# Side-chain replacements in a nanobody against a Ner winged-helix protein

The target is a protein from Pseudomonadota that contains a Ner winged helix-turn-helix DNA-binding domain. The site combines a largely nonpolar helical surface with neighbouring loops, including a stretch near the C-terminus. The binder is a 121-residue nanobody, numbered sequentially along its chain.

Target sequence: MKNTREDWHPADIIAAIRKKGSTLTALSRDSGLGASTLSNTLSRRWPKGELIIATMIGVPAWEIWPSRYYNANGELVVPKLRPPKAEA

Starting binder: EVQLLESGGGEVQPGGSLRLSCAASGFTVEDYFMSWYRQAPGKQREWVSTIFPGGITFYAESVKGRFTISRDNAKNTLYLQMSSLRAEDTAVYYCAAADLSRPDFYDYDYWGQGTLVTVKP

A model of the two together, with the target as the first chain:
């Protein structure tokens, strides 16, 4: 079965952040990033930026960007754990 | 080497309190996006709480007003103060850290091994 959920429109994402009392620029700064860096999330996949925005809005990232998180089978694919570093 | 080590789990009666600790080494907790997650038997890992590098905090609706995330920068340790505990809070609790400046495809860079919290029926 194929998942046909649609990504949120960028304007809706920006509005949701503002309804939480912040802005994309302020949230970028609160994350220790350059003021314009977080906006890259609106146009391309970047799991850390998606995590930041999802946390602010209070909605899972896969609800905001289904196309980035669901595979062709309709299964949710979250970012994988970072592999352990090689032992010294 | 980066390590996250959770502690403070245990058995508690309903309505009780516990404080979980996540001792970090290899990085400064103040500079990282730090979160608590939990996983109950047979369920998916669930987000609980996050503290941003700038100090702002967020909570899942299921824990708001009962749990408090904090950090002690001198001890390089993340905390989760849990109160008014319920049976549904029973889970293995994990801390997670993200270096938001890293340009890669992982959301969290490091995870702890987990500490078990059991709230008796």
């Amino acid at each position: 079965m194929k998942n046909t959920r649609e990504d949120w429109h960028p304007a809706d994402i920006i509005a949701a952040i503002r309804k939480k009392g912040s802005t994309l620029t302020a949230l970028s700064r609160d994350s220790g990033l350059g003021a314009s860096t977080l906006s890259n999330t609106l146009s391309r996949r970047w799991p850390k930026g998606e995590l930041i925005i999802a946390t602010m809005i209070g909605v899972p990232a896969w609800e905001i960007w289904p196309s980035r998180y669901y595979n062709a089978n309709g299964e949710l694919v979250v970012p994988k754990l970072r592999p352990p570093k090689a032992e010294a | 080497e980066v390590q996250l080590l959770e502690s403070g789990g245990g058995e508690v009666q309903p309505g009780g309190s516990l404080r979980l600790s996540c001792a970090a080494s290899g990085f400064t907790v103040e500079d990282y996006f730090m979160s608590w997650y939990r996983q109950a038997p047979g369920k998916q890992r669930e987000w609980v709480s996050t503290i941003f590098p700038g100090g702002i905090t967020f909570y899942a609706e299921s824990v708001k007003g009962r749990f408090t995330i904090s950090r002690d920068n001198a001890k390089n340790t993340l905390y989760l103060q849990m109160s008014s505990l319920r049976a549904e809070d029973t889970a293995v609790y994990y801390c997670a850290a993200a270096d938001l400046s890293r340009p890669d495809f992982y959301d969290y860079d490091y995870w702890g091994q987990g500490t078990l919290v059991t709230v008796k029926p």

All structures and binding outcomes described here are computed predictions, and none has been measured. Each round makes one or two replacements in the current lead, the best design up to that point.

## CDR1 and CDR2 at the helical surface

Round 1 makes F33->H in CDR1, where the phenylalanine rests against target L51, I52 and T55. For binding to the target, the replacement is predicted to be detrimental, and the starting design remains the current lead. The variant cannot be placed reliably on the target, so its contacts are unknown. Histidine is probably too polar for this mostly hydrophobic patch.

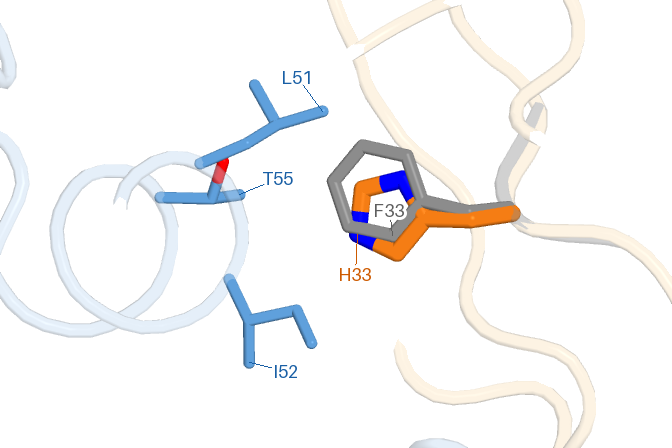
F33->H overlaid on the earlier pose, with the old side chain in gray, the new one in orange and target L51, I52 and T55 in blue. Only one of the repeated predictions is pictured each time, with dashes for its possible hydrogen bonds; the description keeps to bonds found in a majority of the models.

Round 2 makes F58->R in CDR2, replacing a ring that lies against target T55 and M56. This leaves the modelled hold on the target tighter, and the variant becomes the current lead. The arginine contacts target K20 and M56 and hydrogen-bonds to the backbone of target T55 and M56. Elsewhere, binder Y37, R45 and D99 gain contacts with target L81, R82 and K48, respectively. Backbone carbonyls near the end of a helix are good partners for arginine, which may outweigh the like charge of target K20.

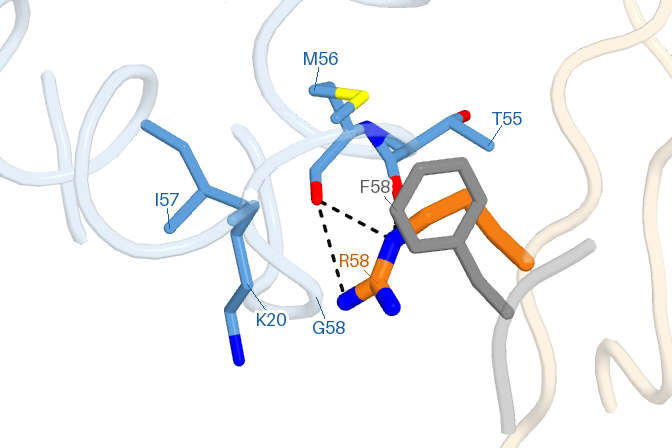
F58->R beside target K20, T55, M56, I57 and G58.

Round 3 combines T50->V/P53->T in CDR2. The threonine touches target T55, and the proline sits against target D30 and S31. With this pair, the binder is expected to grip the target worse, and neither replacement is kept. Binder V50 still meets target T55, but T53 only grazes the target, and binder F52, Y37 and R45 each lose a contact. Removing the proline may loosen the CDR2 turn, although the two effects cannot be separated.

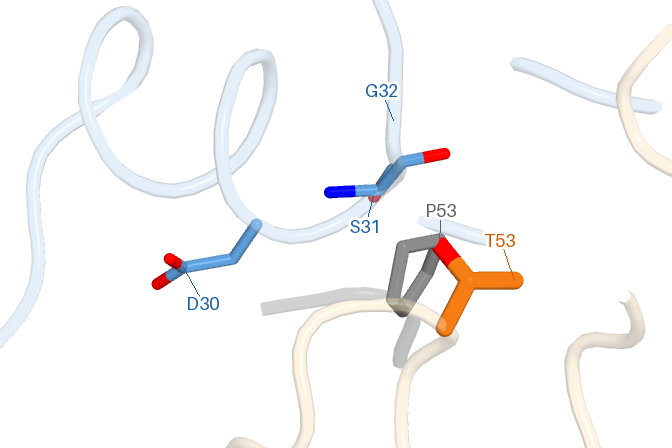
P53->T beside target D30, S31 and G32.

## CDR3 around target K48 and R82

Round 4 tests R102->Y/D109->L in CDR3. The arginine has only marginal contact with target K48, whereas the aspartate forms a salt bridge with that lysine and hydrogen-bonds through its backbone to target R82. For this pair, the model expects binding to fall, and the current lead stands. Binder Y102 lies against target R82, L109 scarcely reaches target L81, and the binder shifts on the site. The lost salt bridge is a plausible cause, but this round does not isolate it.

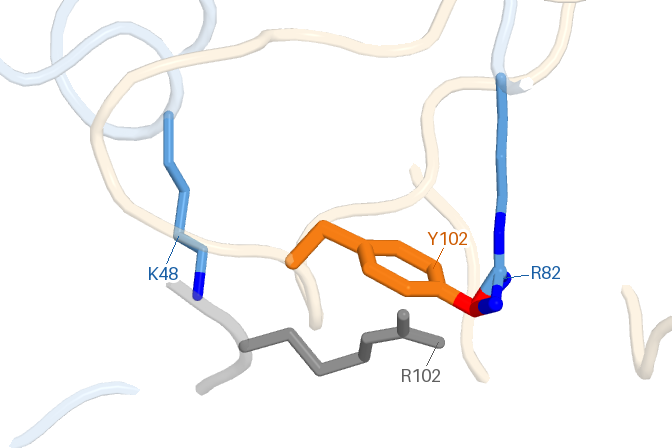
R102->Y with target K48 and R82.

Round 5 makes F105->G, removing a CDR3 ring that only brushes target P47 and K48. Adding this replacement should make binding tighter, and it joins R58 in the current lead. The glycine itself hardly meets the target. Binder L100 now contacts target K48 and binder D107 contacts target L51, while binder Y37, R45 and Y106 each lose a contact. Trading a bulky, little-used ring for a flexible residue may let the rest of the loop settle more closely.

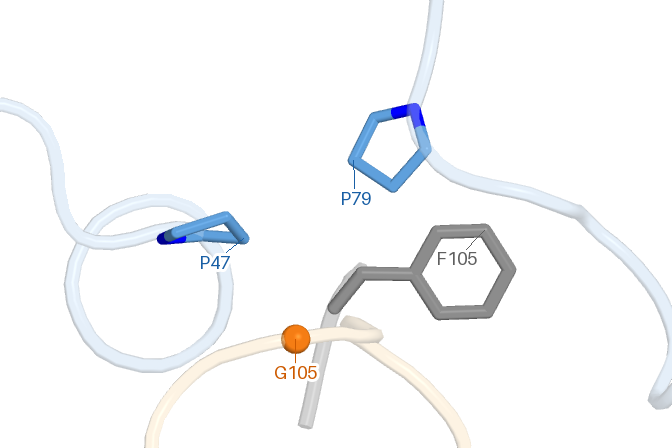
F105->G near target P47 and P79.

## The surface around target L51

Round 6 pairs F33->L/Y106->S. Binder F33 covers target L51, I52 and T55, while Y106 in CDR3 only skims target P47 and K48. As a result of these replacements, predicted affinity holds, and the current lead is unchanged. The leucine retains only target L51, but binder F52 picks up target I52, and the serine stays at the margin. Binder Y94 also reaches target P84. A smaller hydrophobic residue at position 33 may suffice when a neighbour shares the patch.

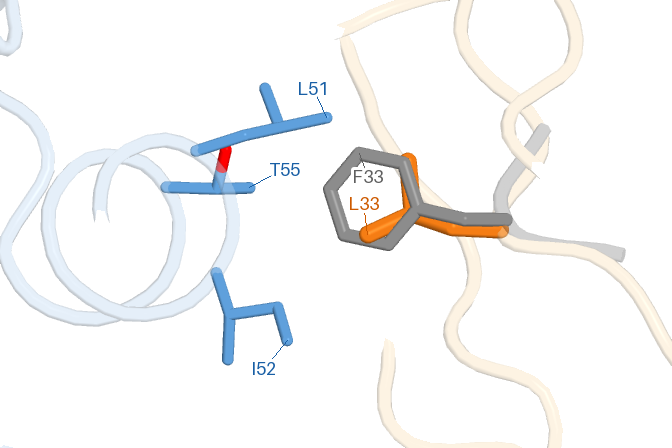
F33->L against target L51, I52 and T55.

Round 7 introduces F52->H/D107->Y. The CDR2 phenylalanine lies against target L27 and T55, and the CDR3 aspartate against target L51. For binding to the target, the pair is predicted to be strongly detrimental, and it is dropped. The tyrosine contacts target P47, L51 and P79 and hydrogen-bonds to target Y69, whereas the histidine makes only glancing contacts. Lost nonpolar packing at binder position 52 could explain the result, as could extra bulk at 107. A well-connected new side chain does not ensure a better design.

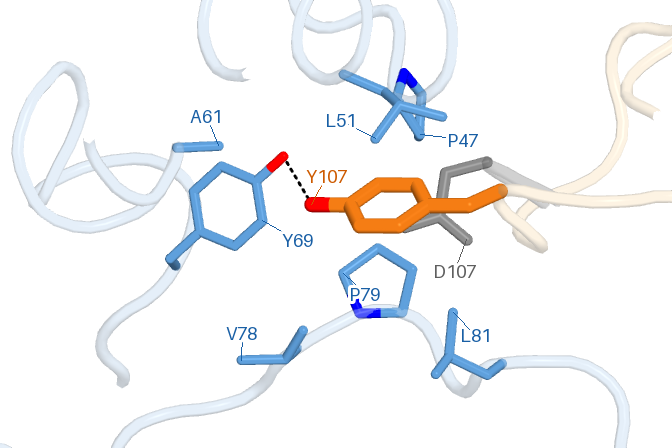
D107->Y among target P47, L51, Y69, P79 and L81.

## Charged positions in CDR3

Round 8 makes D109->P, replacing the aspartate that pairs with target K48. This leaves the computed hold on the target far looser than that of the current lead, which is retained. The proline makes only faint contact with target R82. Binder L100 also loses target K48, although binder F52 gains target M56. Loss of the charge pair is a likely reason, and proline may additionally constrain the base of the loop.

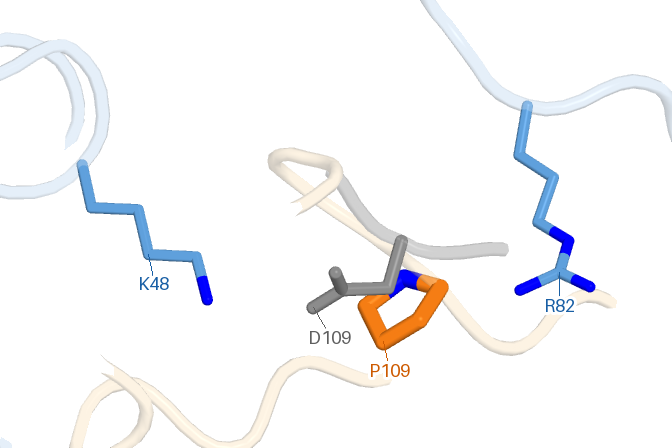
D109->P with target K48 and R82.

Round 9 tests R102->Y alone, at an arginine that only grazes target K48. With this replacement, the binder is predicted to grip about the same, and the current lead stays. The backbone of the tyrosine hydrogen-bonds to target K48. Binder D104 and D109 gain contacts with target R82, and binder Y106 with target L81, while L100 loses its contact with the lysine. This tolerance points to D109->L as the likelier cause of the decline in round 4, although that round preceded F105->G.

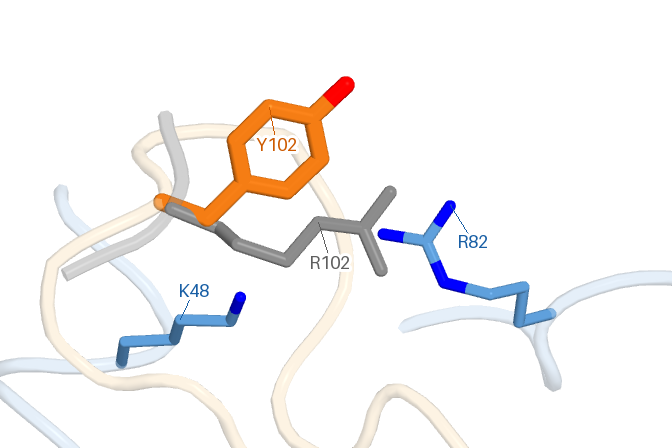
R102->Y beside target K48 and R82.

## The edges of the site near target D30, K48 and M56

Round 10 combines G54->Y/Y106->A. The CDR2 glycine shares a backbone-to-backbone hydrogen bond with target D30, and the CDR3 tyrosine lightly touches target P47 and K48. For this pair, the model expects binding to fall sharply, and it is not kept. No dependable bound structure emerges. A large ring may not fit where CDR2 approaches the target so closely. The tolerance of serine at binder position 106 in round 6 supports this reading without proving it.

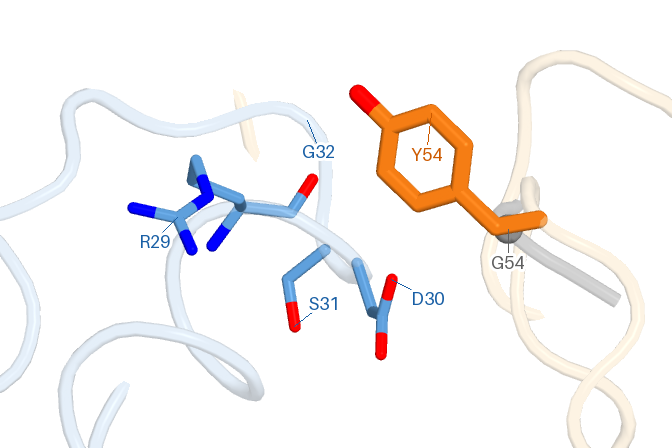
G54->Y overlaid on the earlier pose, with target R29, D30, S31 and G32.

Round 11 makes R58->E. The arginine sits near target K20, rests on target M56 and hydrogen-bonds to that methionine's backbone. Putting glutamate here is predicted to make binding much weaker, so the current lead keeps R58. The variant has no reliable placement on the target. Although glutamate might seem a natural partner for the lysine, it cannot donate hydrogen bonds to backbone carbonyls and would tend to repel them. The helix end therefore appears to matter more than the nearby positive charge.

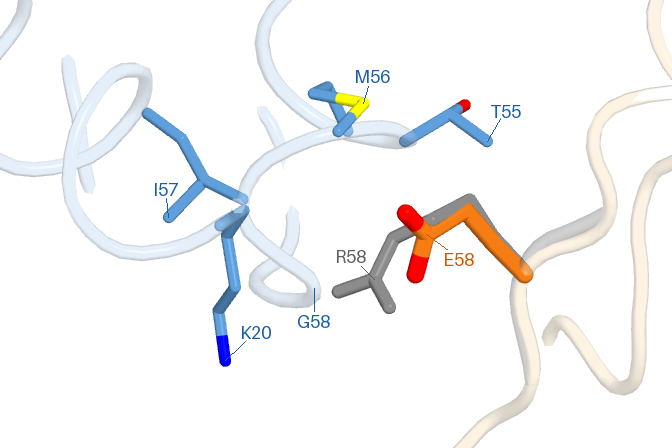
R58->E overlaid on the earlier pose, with target K20, T55 and M56.

## Aromatic side chains near target L51 and P47

Round 12 tests F33->L by itself, again replacing the ring that spans target L51, I52 and T55. As a result, computed affinity holds, and the current lead keeps its phenylalanine. As in round 6, the leucine contacts target L51 and binder F52 takes up target I52. Set beside the histidine result, this suggests that position 33 needs hydrophobic character more than an aromatic ring.

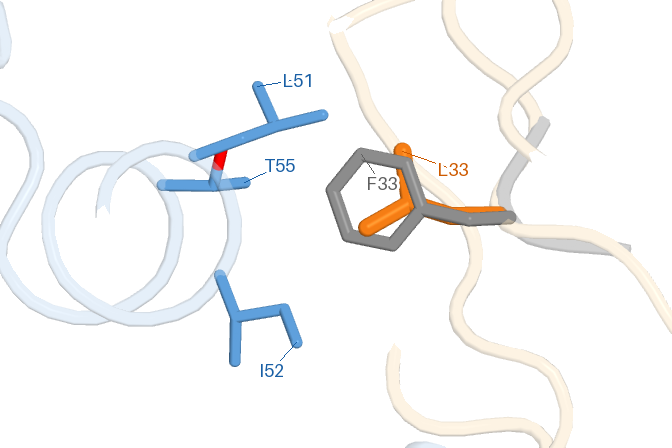
F33->L with target L51, I52 and T55.

Round 13 makes Y106->R/Y108->F in CDR3. The first tyrosine lies just at the edge of target P47 and K48, and the second rests on target L51. For binding to the target, the pair is predicted to be neutral, and it is not adopted. The arginine lies against target R82, while the phenylalanine preserves the contact with target L51. The ring at binder position 108 thus seems sufficient without its hydroxyl.

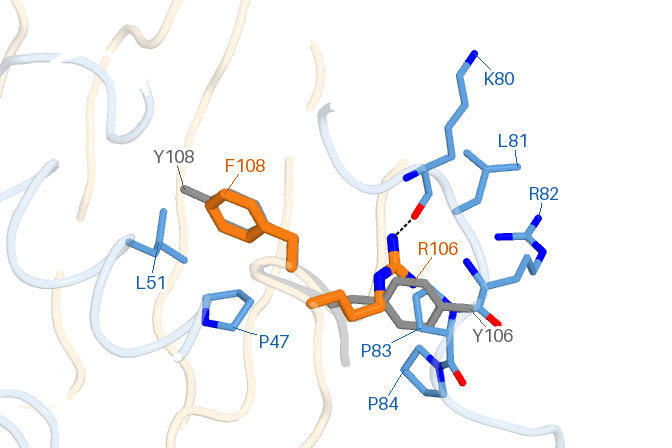
Y106->R/Y108->F with target P47, L51 and the stretch from K80 to P84.

## Contacts with target D30 and K48

Round 14 introduces G54->S/D99->N. Both original residues hydrogen-bond through their backbones, the CDR2 glycine to target D30 and the CDR3 aspartate to target K48. The pair leaves the predicted hold on the target tighter, and both replacements enter the current lead.

The serine keeps the backbone bond, sits against target D30 and adds hydrogen bonds to its side chain and backbone. The asparagine only brushes target K48, but binder Y106 now bonds to that lysine through its backbone and reaches target P83. Binder F52 also gains target D30. A small hydroxyl side chain plausibly suits the aspartate, although neither replacement is tested alone.

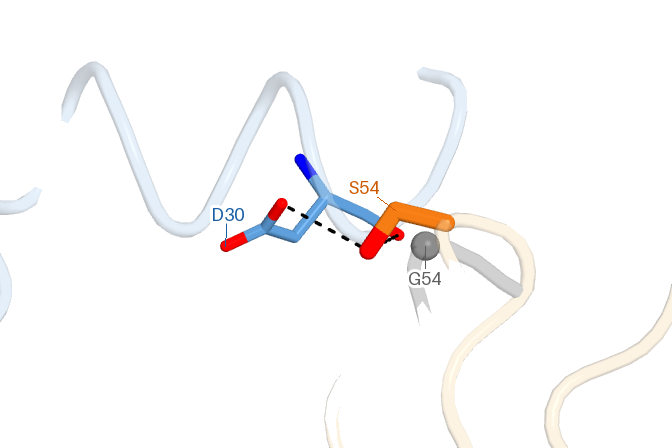
G54->S beside target D30.

Round 15 makes I56->L in CDR2, where the isoleucine leans on target D30. With leucine, the modelled binder grips the target about the same, and the current lead is retained. The new side chain meets the same aspartate, while binder Y106 loses target P83. The two isomers probably supply a similar surface regardless of their branching.

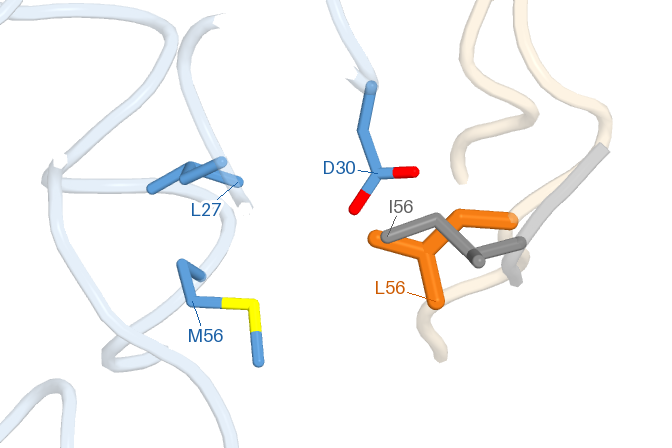
I56->L near target L27, D30 and M56.

Round 16 makes D104->S, replacing a CDR3 aspartate that forms salt bridges with target K48 and R82. The model expects binding to hold, and the current lead stays as it is. The serine scarcely reaches target K48. The backbones of binder N99 and R102 now bond to that lysine in place of binder Y106, which also loses target P83. These salt bridges appear dispensable, perhaps because the loop offers other partners and binder D109 still supplies a negative charge.

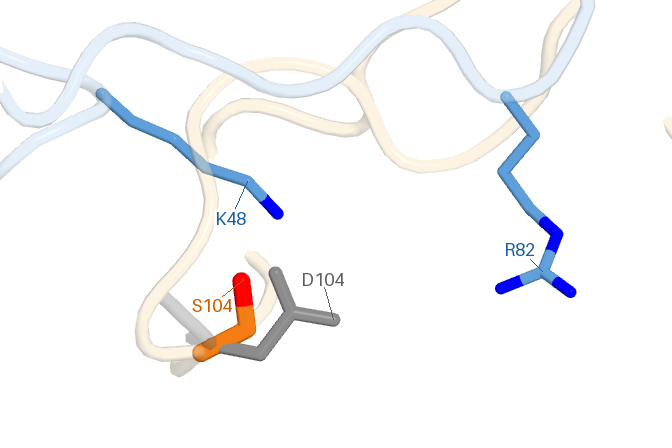
D104->S with target K48 and R82.

## From the helical surface to the C-terminal loop

Round 17 applies F33->L to the lead that now carries S54 and N99, where the ring still contacts target L51, I52 and T55. As a result, predicted affinity again holds, and the replacement is not carried forward. This time the leucine reaches both target L51 and I52. Binder F52 trades target D30 for I52 and M56, binder W47 meets target G58, and binder R58 loses its bond to target T55. Small adjustments among neighbours seem to accommodate either hydrophobic side chain.

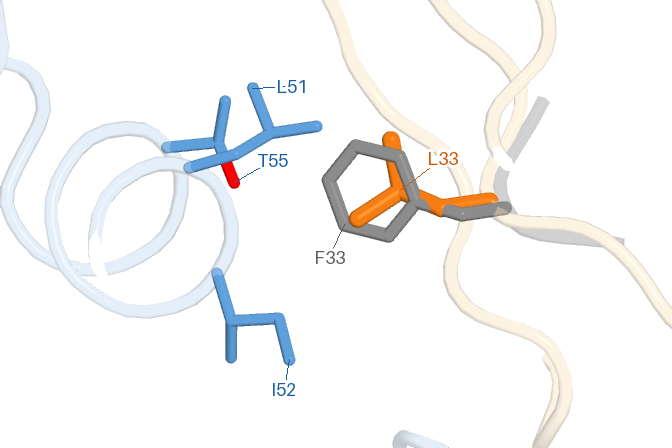
F33->L beside target L51, I52 and T55.

Round 18 makes Y106->G. In the current lead, this tyrosine lies along target K80, L81, R82 and P83 and bonds through its backbone to target K48. Glycine here is expected to make binding no different, and the lead is unchanged. The glycine only skims target P47 and K48. Binder D104 loses its salt bridge to that lysine, while the backbones of binder N99 and R102 gain bonds to it. The tyrosine's broad contact apparently adds little that the loop cannot replace.

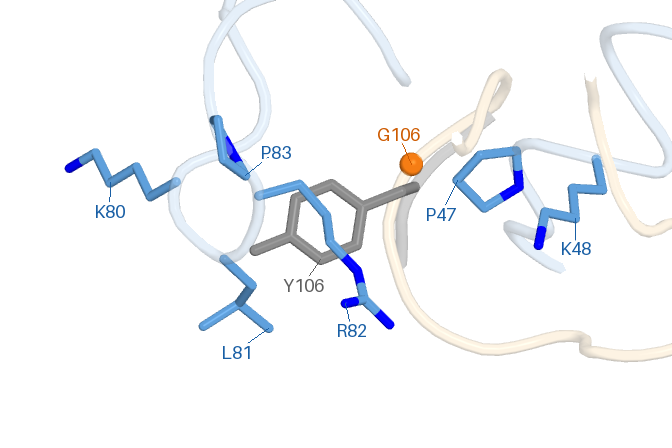
Y106->G with target P47, K48 and the stretch from K80 to P83.

Round 19 makes D109->I, at an aspartate that now forms salt bridges with target K48 and R82 and also rests against the arginine. For binding to the target, the replacement is predicted to be strongly detrimental, and it is discarded. The isoleucine has only slight contact with target L51, K80 and L81, and the binder moves on the site. Binder D104, Y106 and D107 each lose a contact, although W111 gains one with target R82. Together with the leucine and proline variants, this suggests that the carboxylate at position 109 anchors CDR3.

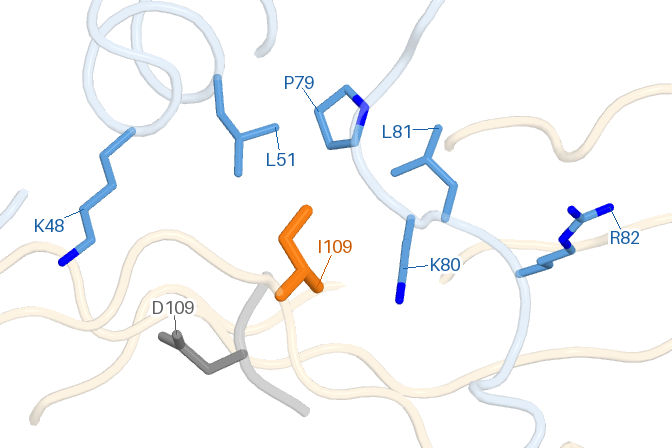
D109->I among target K48, L51, K80, L81 and R82.

## The complete interface

The best design overall is the lead from round 14, which carries G54->S/F58->R/D99->N/F105->G. It is predicted to bind far better than the starting design, and its interface is modelled with confidence.

Final binder: EVQLLESGGGEVQPGGSLRLSCAASGFTVEDYFMSWYRQAPGKQREWVSTIFPSGITRYAESVKGRFTISRDNAKNTLYLQMSSLRAEDTAVYYCAAANLSRPDGYDYDYWGQGTLVTVKP

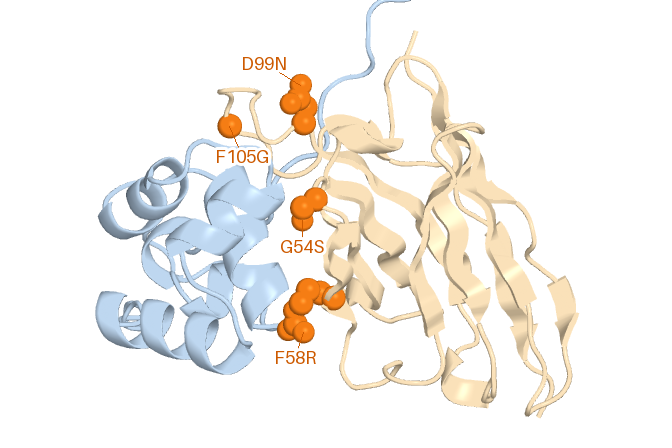
The whole final complex, with the target in pale blue, the binder in pale orange and the side chains that differ from the start as orange spheres.

On the helical surface formed by target L27, L51, I52 and T55, the predictions favor a hydrophobic cover, supplied here by binder F33, F52, L100 and Y108. Position 33 accepts leucine, and 108 appears to accept phenylalanine. Around this patch, they favor arginine at binder position 58 to bond with the backbone of target T55 and M56, and aspartate at 109 to pair with target K48 and R82. They also favor glycine over phenylalanine at 105, and a small hydrogen-bonding serine at 54 facing target D30, tested only together with asparagine at 99.

Binder positions 56, 102, 104 and 106 each tolerate a single replacement, even where the original contacts look substantial. The predictions argue against histidine at 33, a negative charge at 58 and removal of the aspartate at 109. With less certainty, because the evidence comes from paired replacements, they also disfavor a bulky residue at 54, histidine at 52 with tyrosine at 107, and valine at 50 with threonine at 53.